Interviewer: What is the target?

Designer: A polyubiquitin-like protein from Protostomia, possibly a single domain of it. The structures and outcomes here all come from computational prediction, and none has been tested experimentally.

Interviewer: The target sequence is: MNIFIFFTLVLLITKNADSMQIFVESQTGEIITLQVHPADTIESVKQQIQNEKGIPADQQKMIHRGYPLEDSLTLVDYNIKEESTLYLKN

The starting design, a 68-residue minibinder, is: MLSKEELIDEFFRAFFEAKDRLRAQGEAGREAERRLIEELRRFLRALNAGASREEVARFLERVKRFLQ

This is the structural model for those sequences.
């Protein structure tokens, strides 16, 4: 068995079945790819962006489908699904 | 007469204005803020279910009461 194929299979098997990929587009056009859970709050998504990009979460204005998002609600509350794009104004 | 989309815009403006006012009240505003956020959750569910213009208008009137 090829060791590279084995590691690839192990990585796929250990993937969290409930996690999903979403995109956040900044005002500069940069695309941030995030691995998130549908039960994550908007605040937790902002914190993840702060951890990865250094943008303070309290300066982030997250937009979906033209409307600002409430920090205390979840991705599922907004019906945000796999491959959705959110927009970040800062 | 405002369109459904214009009423949705008004809802979000009223919601965040109300949230800002209630947060400025500190502890005194926390229970009202919880009720306000629950109104937003209900509104989002109604929109996802295909809420009519009239339903959106009723949500807007309820959220505006938090500004009184």
């Amino acid at each position: 068995m090829n060791i590279f194929i084995f590691f690839t299979l192990v990585l796929l098997i250990t993937k969290n079945a409930d996690s999903m990929q979403i995109f956040v587009e900044s005002q500069t056009g940069e695309i941030i790819t995030l691995q998130v859970h549908p039960a994550d709050t908007i605040e937790s998504v902002k914190q993840q962006i702060q951890n990865e990009k250094g943008i303070p979460a309290d300066q982030q204005k997250m937009i979906h489908r033209g409307y600002p998002l409430e920090d205390s609600l979840t991705l599922v509350d907004y019906n945000i699904k796999e491959e959705s794009t959110l927009y970040l104004k800062n | 007469m405002l369109s459904k989309e214009e009423l949705i815009d008004e809802f979000f403006r009223a919601f965040f204005e109300a949230k800002d006012r209630l947060r400025a009240q500190g502890e005194a505003g926390r229970e009202a803020e919880r009720r306000l956020i629950e109104e937003l959750r209900r509104f989002l569910r109604a929109l996802n279910a295909g809420a009519s213009r009239e339903e959106v208008a009723r949500f807007l009137e309820r959220v505006k009461r938090f500004l009184q």

Where does it sit?

Designer: Two binder helices cover a patch formed by the target's loop residues Y67, P68, E70, L73 and N79 and its helical residues D77 and Y78. The first helix mainly faces Y67 to E70, and the second runs from E70 to N79. Each trial makes substitutions in the parent sequence, meaning the best binder so far, and is compared with it.

Interviewer: The first trial is I8Y/N48T. Binder I8 rests against target Y67, and N48 hydrogen-bonds to target N79. Does the variant lose or gain affinity?

Designer: It is predicted to gain, and becomes the parent sequence. Y8 keeps the Y67 contact and adds a hydrogen bond to the target's R65 backbone, while T48 only grazes N79. Binder R41 and L44 pick up contacts with target L73 and D77, respectively, and K19 stops packing against target E70. The new hydrogen bond may help, but neither substitution is tried alone.

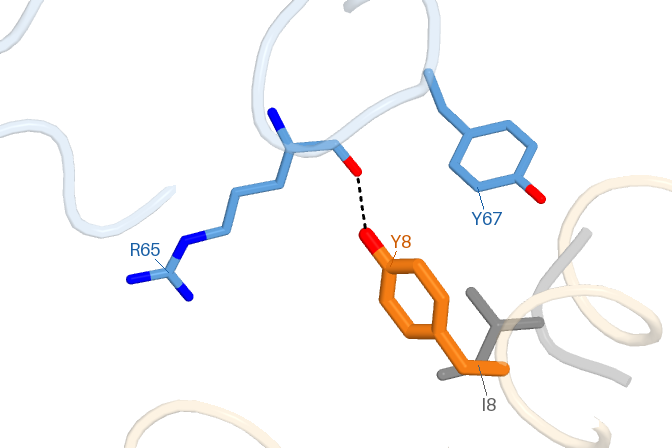
I8Y beside target R65 and Y67, with the old side chain gray, the new one orange and target residues blue. Here and below, any dashes link polar atoms that lie close in one sampled model; the discussion ignores those that don't recur across predictions.

Interviewer: In L44D/T48L, the leucine lies against target D77 and Y78, and the threonine grazes N79. Does binding get worse or better?

Designer: Far worse, most likely, and no reliable bound structure emerges. Aspartate at 44 would replace nonpolar packing with a negative charge beside D77, though T48L may contribute.

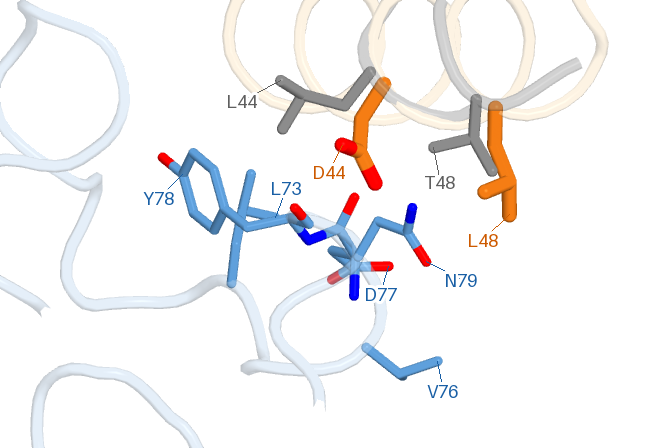
L44D/T48L overlaid on the parent's pose, near target D77, Y78 and N79.

Interviewer: R45 and T48 only brush target D77 and N79, respectively. True or false: R45E/T48I strengthens binding.

Designer: False; predicted binding gets much weaker, with no convincing placement. Such light contacts explain little, but glutamate near D77 could be repelled.

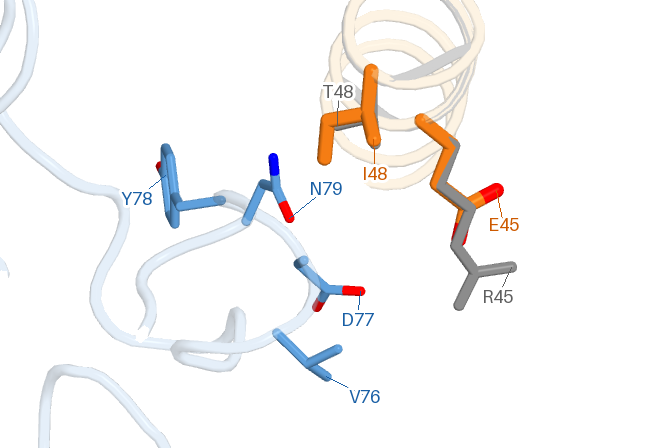
R45E/T48I overlaid on the parent's pose, near target D77 and N79.

Interviewer: L40 packs against target L73, and R45 is just within reach of D77. What's the likely effect of L40R/R45H?

Designer: Likely a large loss, and the binder's position becomes uncertain. A long, charged arginine seems a poor partner for nonpolar L73, although the histidine's share is unknown.

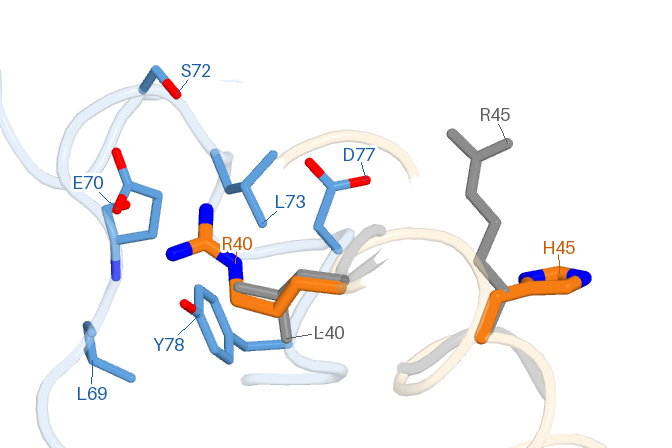
L40R/R45H overlaid on the parent's pose, near target E70, L73 and D77.

Interviewer: Y8 contacts target Y67 and the R65 backbone, while F15 skims E70. What does Y8D/F15H do to binding?

Designer: It sharply weakens predicted binding, leaving no dependable pose. Aspartate has neither tyrosine's ring nor its reach, so it probably gives up both contacts. F15H may cost something too.

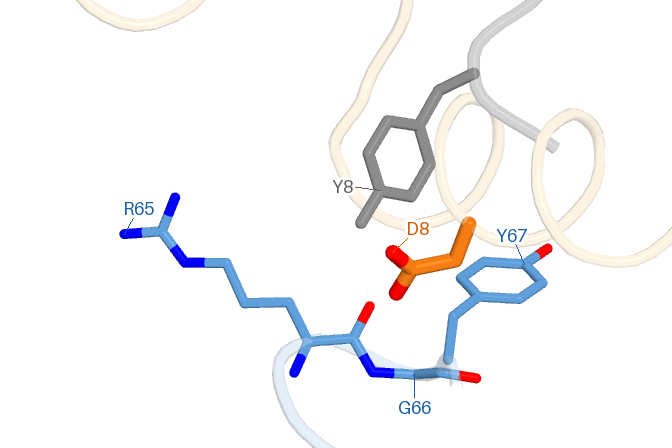
Y8D overlaid on the parent's pose, beside target R65, G66 and Y67.

Interviewer: Take F12Y/L44F. F12 sits against target Y67, and L44 against D77 and Y78. Is affinity lost or gained?

Designer: A large loss is predicted, without a trustworthy complex. Both side chains grow where the parent already makes contact, so crowding at either is plausible.

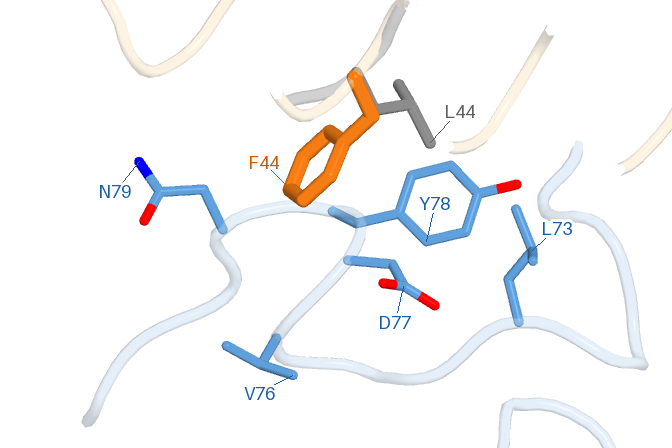
L44F overlaid on the parent's pose, near target L73, D77 and Y78.

Interviewer: F16 leans on target P68. Is binding worse or better with F16K?

Designer: Much worse, in all likelihood, with no clear docking position. Aromatic rings pack well against proline, and a flexible, charged lysine probably cannot supply that flat face. This time the loss belongs to one substitution.

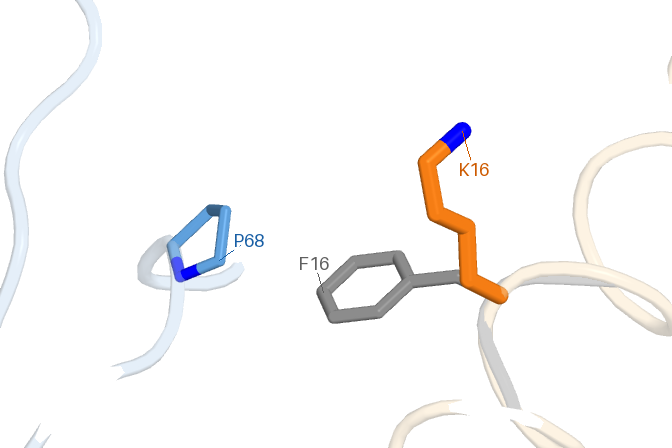
F16K overlaid on the parent's pose, beside target P68.

Interviewer: F12 meets target Y67, and T48 just reaches N79. True or false: F12Y/T48Y strengthens binding.

Designer: False; modelled binding gets weaker. Y12 still packs on Y67, and Y48 settles against N79, but Y8 loses its hydrogen bond to the target's R65 backbone and L44 loses touch with D77. Those losses seem to outweigh the added contact.

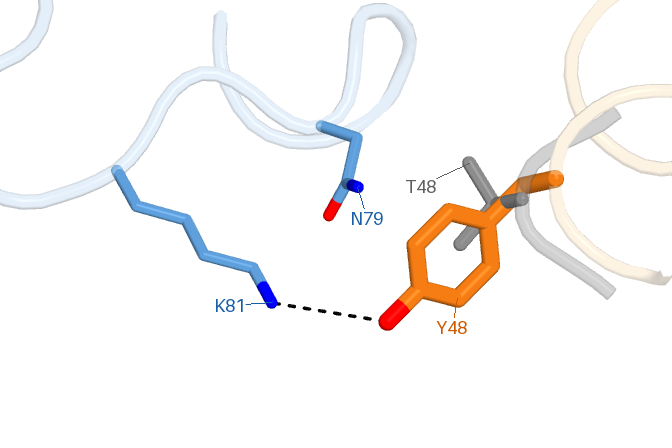
T48Y beside target N79 and K81.

Interviewer: F12Y/I37V combines that change opposite target Y67 with one at I37, which contacts target E70 and L73. What's the likely effect?

Designer: Likely a loss. Both new residues keep their partners, yet Y8's backbone hydrogen bond disappears again. F12Y is common to both trials, which suggests its hydroxyl disturbs the arrangement around Y67, though it is never tried alone.

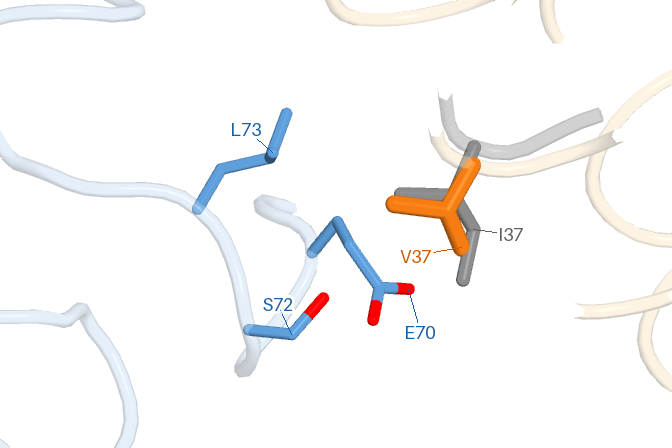
I37V beside target E70, S72 and L73.

Interviewer: F15 hardly reaches target E70, and L44 covers D77 and Y78. What does F15L/L44P do to binding?

Designer: It is expected to weaken it greatly, and no credible pose remains. Proline cannot donate a backbone hydrogen bond and may distort the second helix. The effect of F15L can't be separated from that.

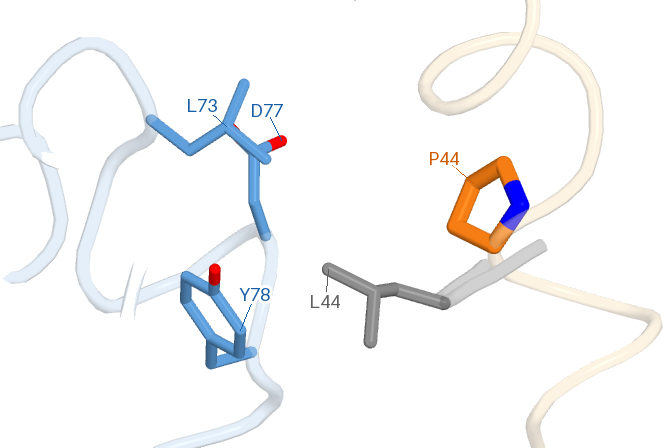
L44P overlaid on the parent's pose, near target L73, D77 and Y78.

Interviewer: F15Y changes the ring that skims target E70. Does that variant lose or gain affinity?

Designer: It gains predicted affinity and becomes the parent sequence, now carrying I8Y/F15Y/N48T. Y15 hydrogen-bonds to E70. The only addition is a hydroxyl, a good partner for a carboxylate, so that bond is the likely reason.

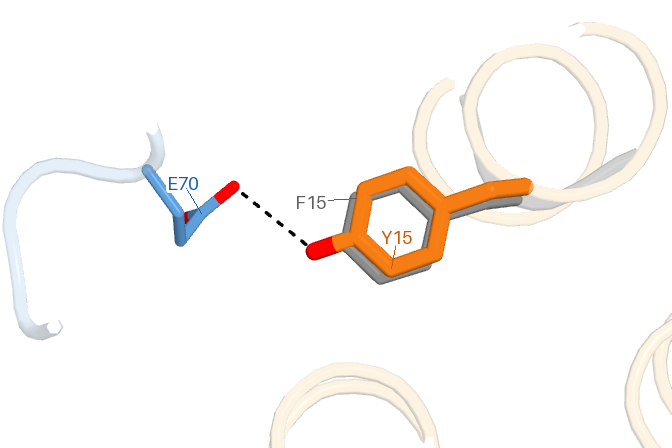
F15Y beside target E70.

Interviewer: In this parent, R41 lies along target L73 and D77, and L44 against D77 and Y78. Does binding get worse or better with R41E/L44M?

Designer: Far worse, most likely; the binder finds no reliable placement. Methionine stays nonpolar, so I suspect the charge reversal beside D77, but a change of shape at 44 could matter too.

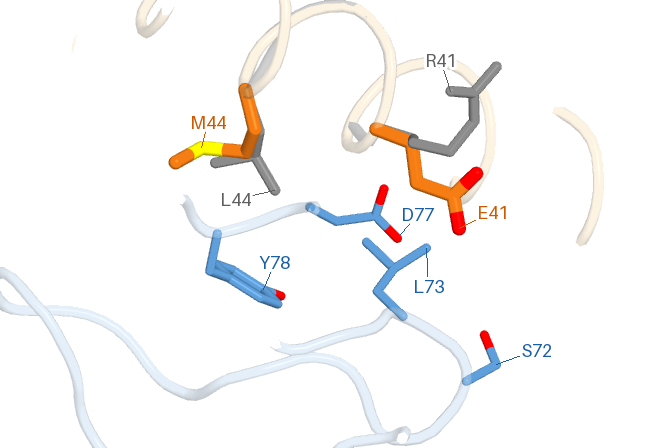
R41E/L44M overlaid on the parent's pose, near target L73, D77 and Y78.

Interviewer: F16 now touches both Y67 and P68 on the target. True or false: F16T strengthens binding.

Designer: False; computed binding gets far weaker. T16 keeps no consistent contact with the target, probably because it is too short. Together with F16K, this suggests the position needs a broad nonpolar face.

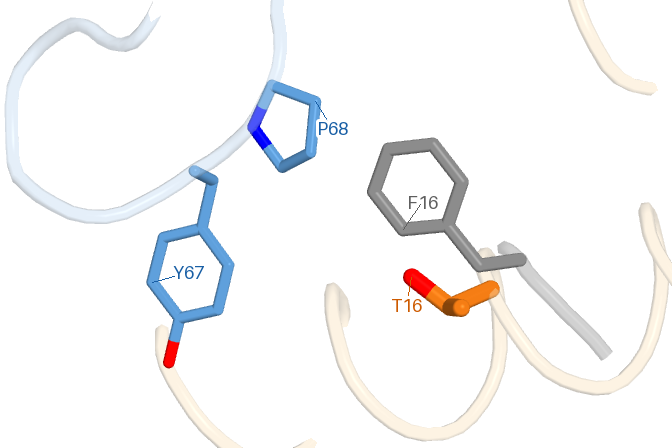
F16T beside target Y67 and P68.

Interviewer: L44 packs against target D77 and Y78, and R45 now forms a salt bridge with D77. What's the likely effect of L44I/R45E?

Designer: Likely a steep loss, with the pose unresolved. Glutamate would turn attraction to D77 into repulsion, which also fits the earlier R45E variant. Isoleucine, branching closer to the backbone, may fit less well too.

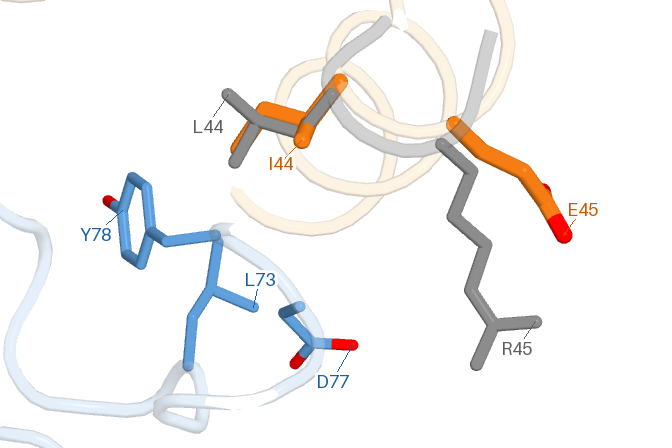
L44I/R45E beside target L73, D77 and Y78.

Interviewer: I37 rests on target L73, and T48 now packs against N79. What does I37R/T48I do to binding?

Designer: It weakens it severely in the prediction. I48 still meets N79, but R37 leaves L73 and only brushes target E70 and S72. Binder R41 also loses L73, and R45 loses its salt bridge to D77. Uncovering L73 is a plausible cause, although T48I isn't cleared.

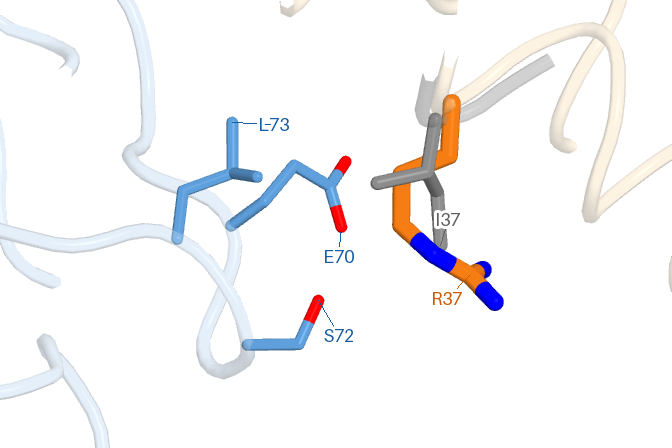
I37R beside target E70, S72 and L73.

Interviewer: Consider Y8I/F16Q. Y8 engages target Y67 and the R65 backbone, and F16 spans Y67 and P68. Is affinity lost or gained?

Designer: The predicted loss is large. I8 makes no hydrogen bond and scarcely reaches Y67, while Q16 only grazes P68. The starting design also has I8, so losing the ring at 16 may matter more, in keeping with the other variants there.

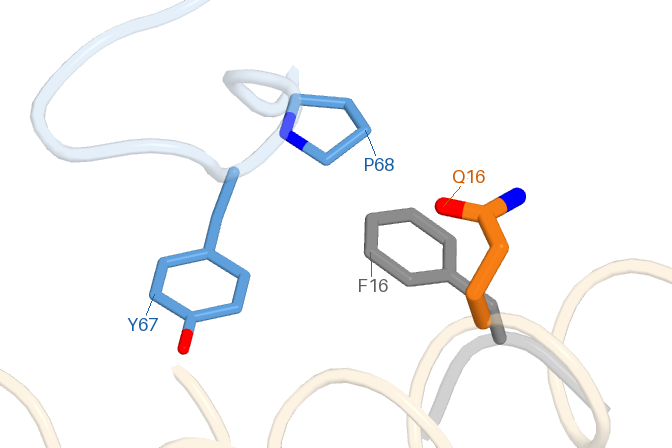
F16Q beside target Y67 and P68.

Interviewer: F12 packs against target Y67, and I37 against L73. Is binding worse or better with F12A/I37G?

Designer: Much worse, most likely, with no well-defined complex. Both substitutions strip away nonpolar surface, and glycine may also loosen the helix. Either could be enough.

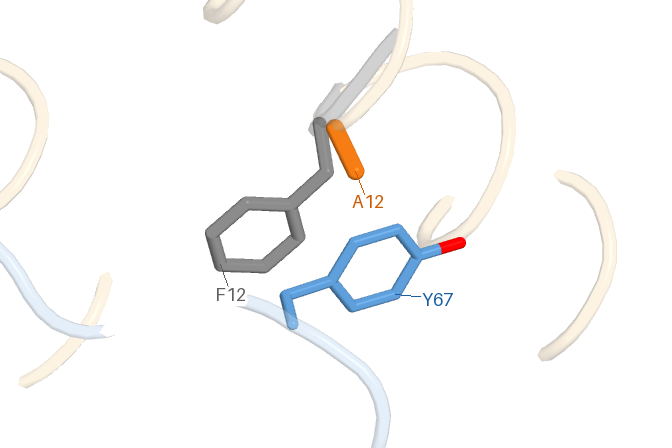
F12A overlaid on the parent's pose, beside target Y67.

Interviewer: F12D also replaces the ring against target Y67. True or false: it strengthens binding.

Designer: False; binding is predicted to get far weaker, and the pose is no longer credible. A short, charged side chain presumably cannot replace the aromatic packing, and this loss traces to position 12 alone.

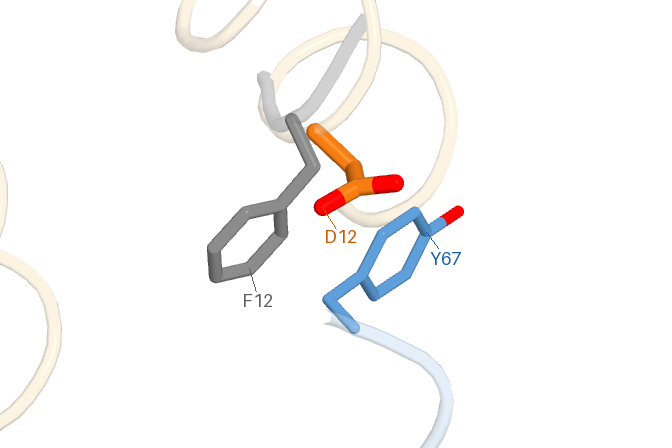
F12D overlaid on the parent's pose, beside target Y67.

Interviewer: Which design is best overall?

Designer: The I8Y/F15Y/N48T variant, which has a confidently modelled interface and is predicted to bind far better than the start. Its sequence is: MLSKEELYDEFFRAYFEAKDRLRAQGEAGREAERRLIEELRRFLRALTAGASREEVARFLERVKRFLQ

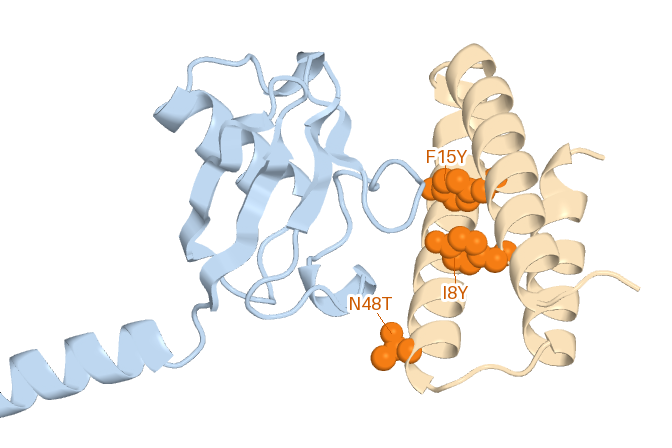
The whole final complex, with the target pale blue, the binder pale orange and the side chains that differ from the start as orange spheres.

Interviewer: What does this target want from a binder?

Designer: On the first helix, the predictions favor aromatic residues around target Y67 and P68: phenylalanine at 12 and 16, and a tyrosine at 8 that also reaches the R65 backbone. They favor tyrosine at 15 to hydrogen-bond with target E70. Binder D9 hydrogen-bonds to Y67 and K19 forms a salt bridge with E70, though neither is varied.

On the second helix, they favor nonpolar I37 and L40 over target L73, leucine at 44 against D77 and Y78, and arginines at 41 and 45 beside D77. Threonine at 48 sits against N79. These preferences are less certain, because every substitution on this helix comes paired with another.

The predictions argue against acidic residues facing D77, charged residues over L73, small or charged replacements for the rings, and proline or glycine in the second helix. Even a conservative change needs a suitable partner: the added hydroxyl that finds E70 from position 15 appears only in variants with weaker predicted binding when placed at 12.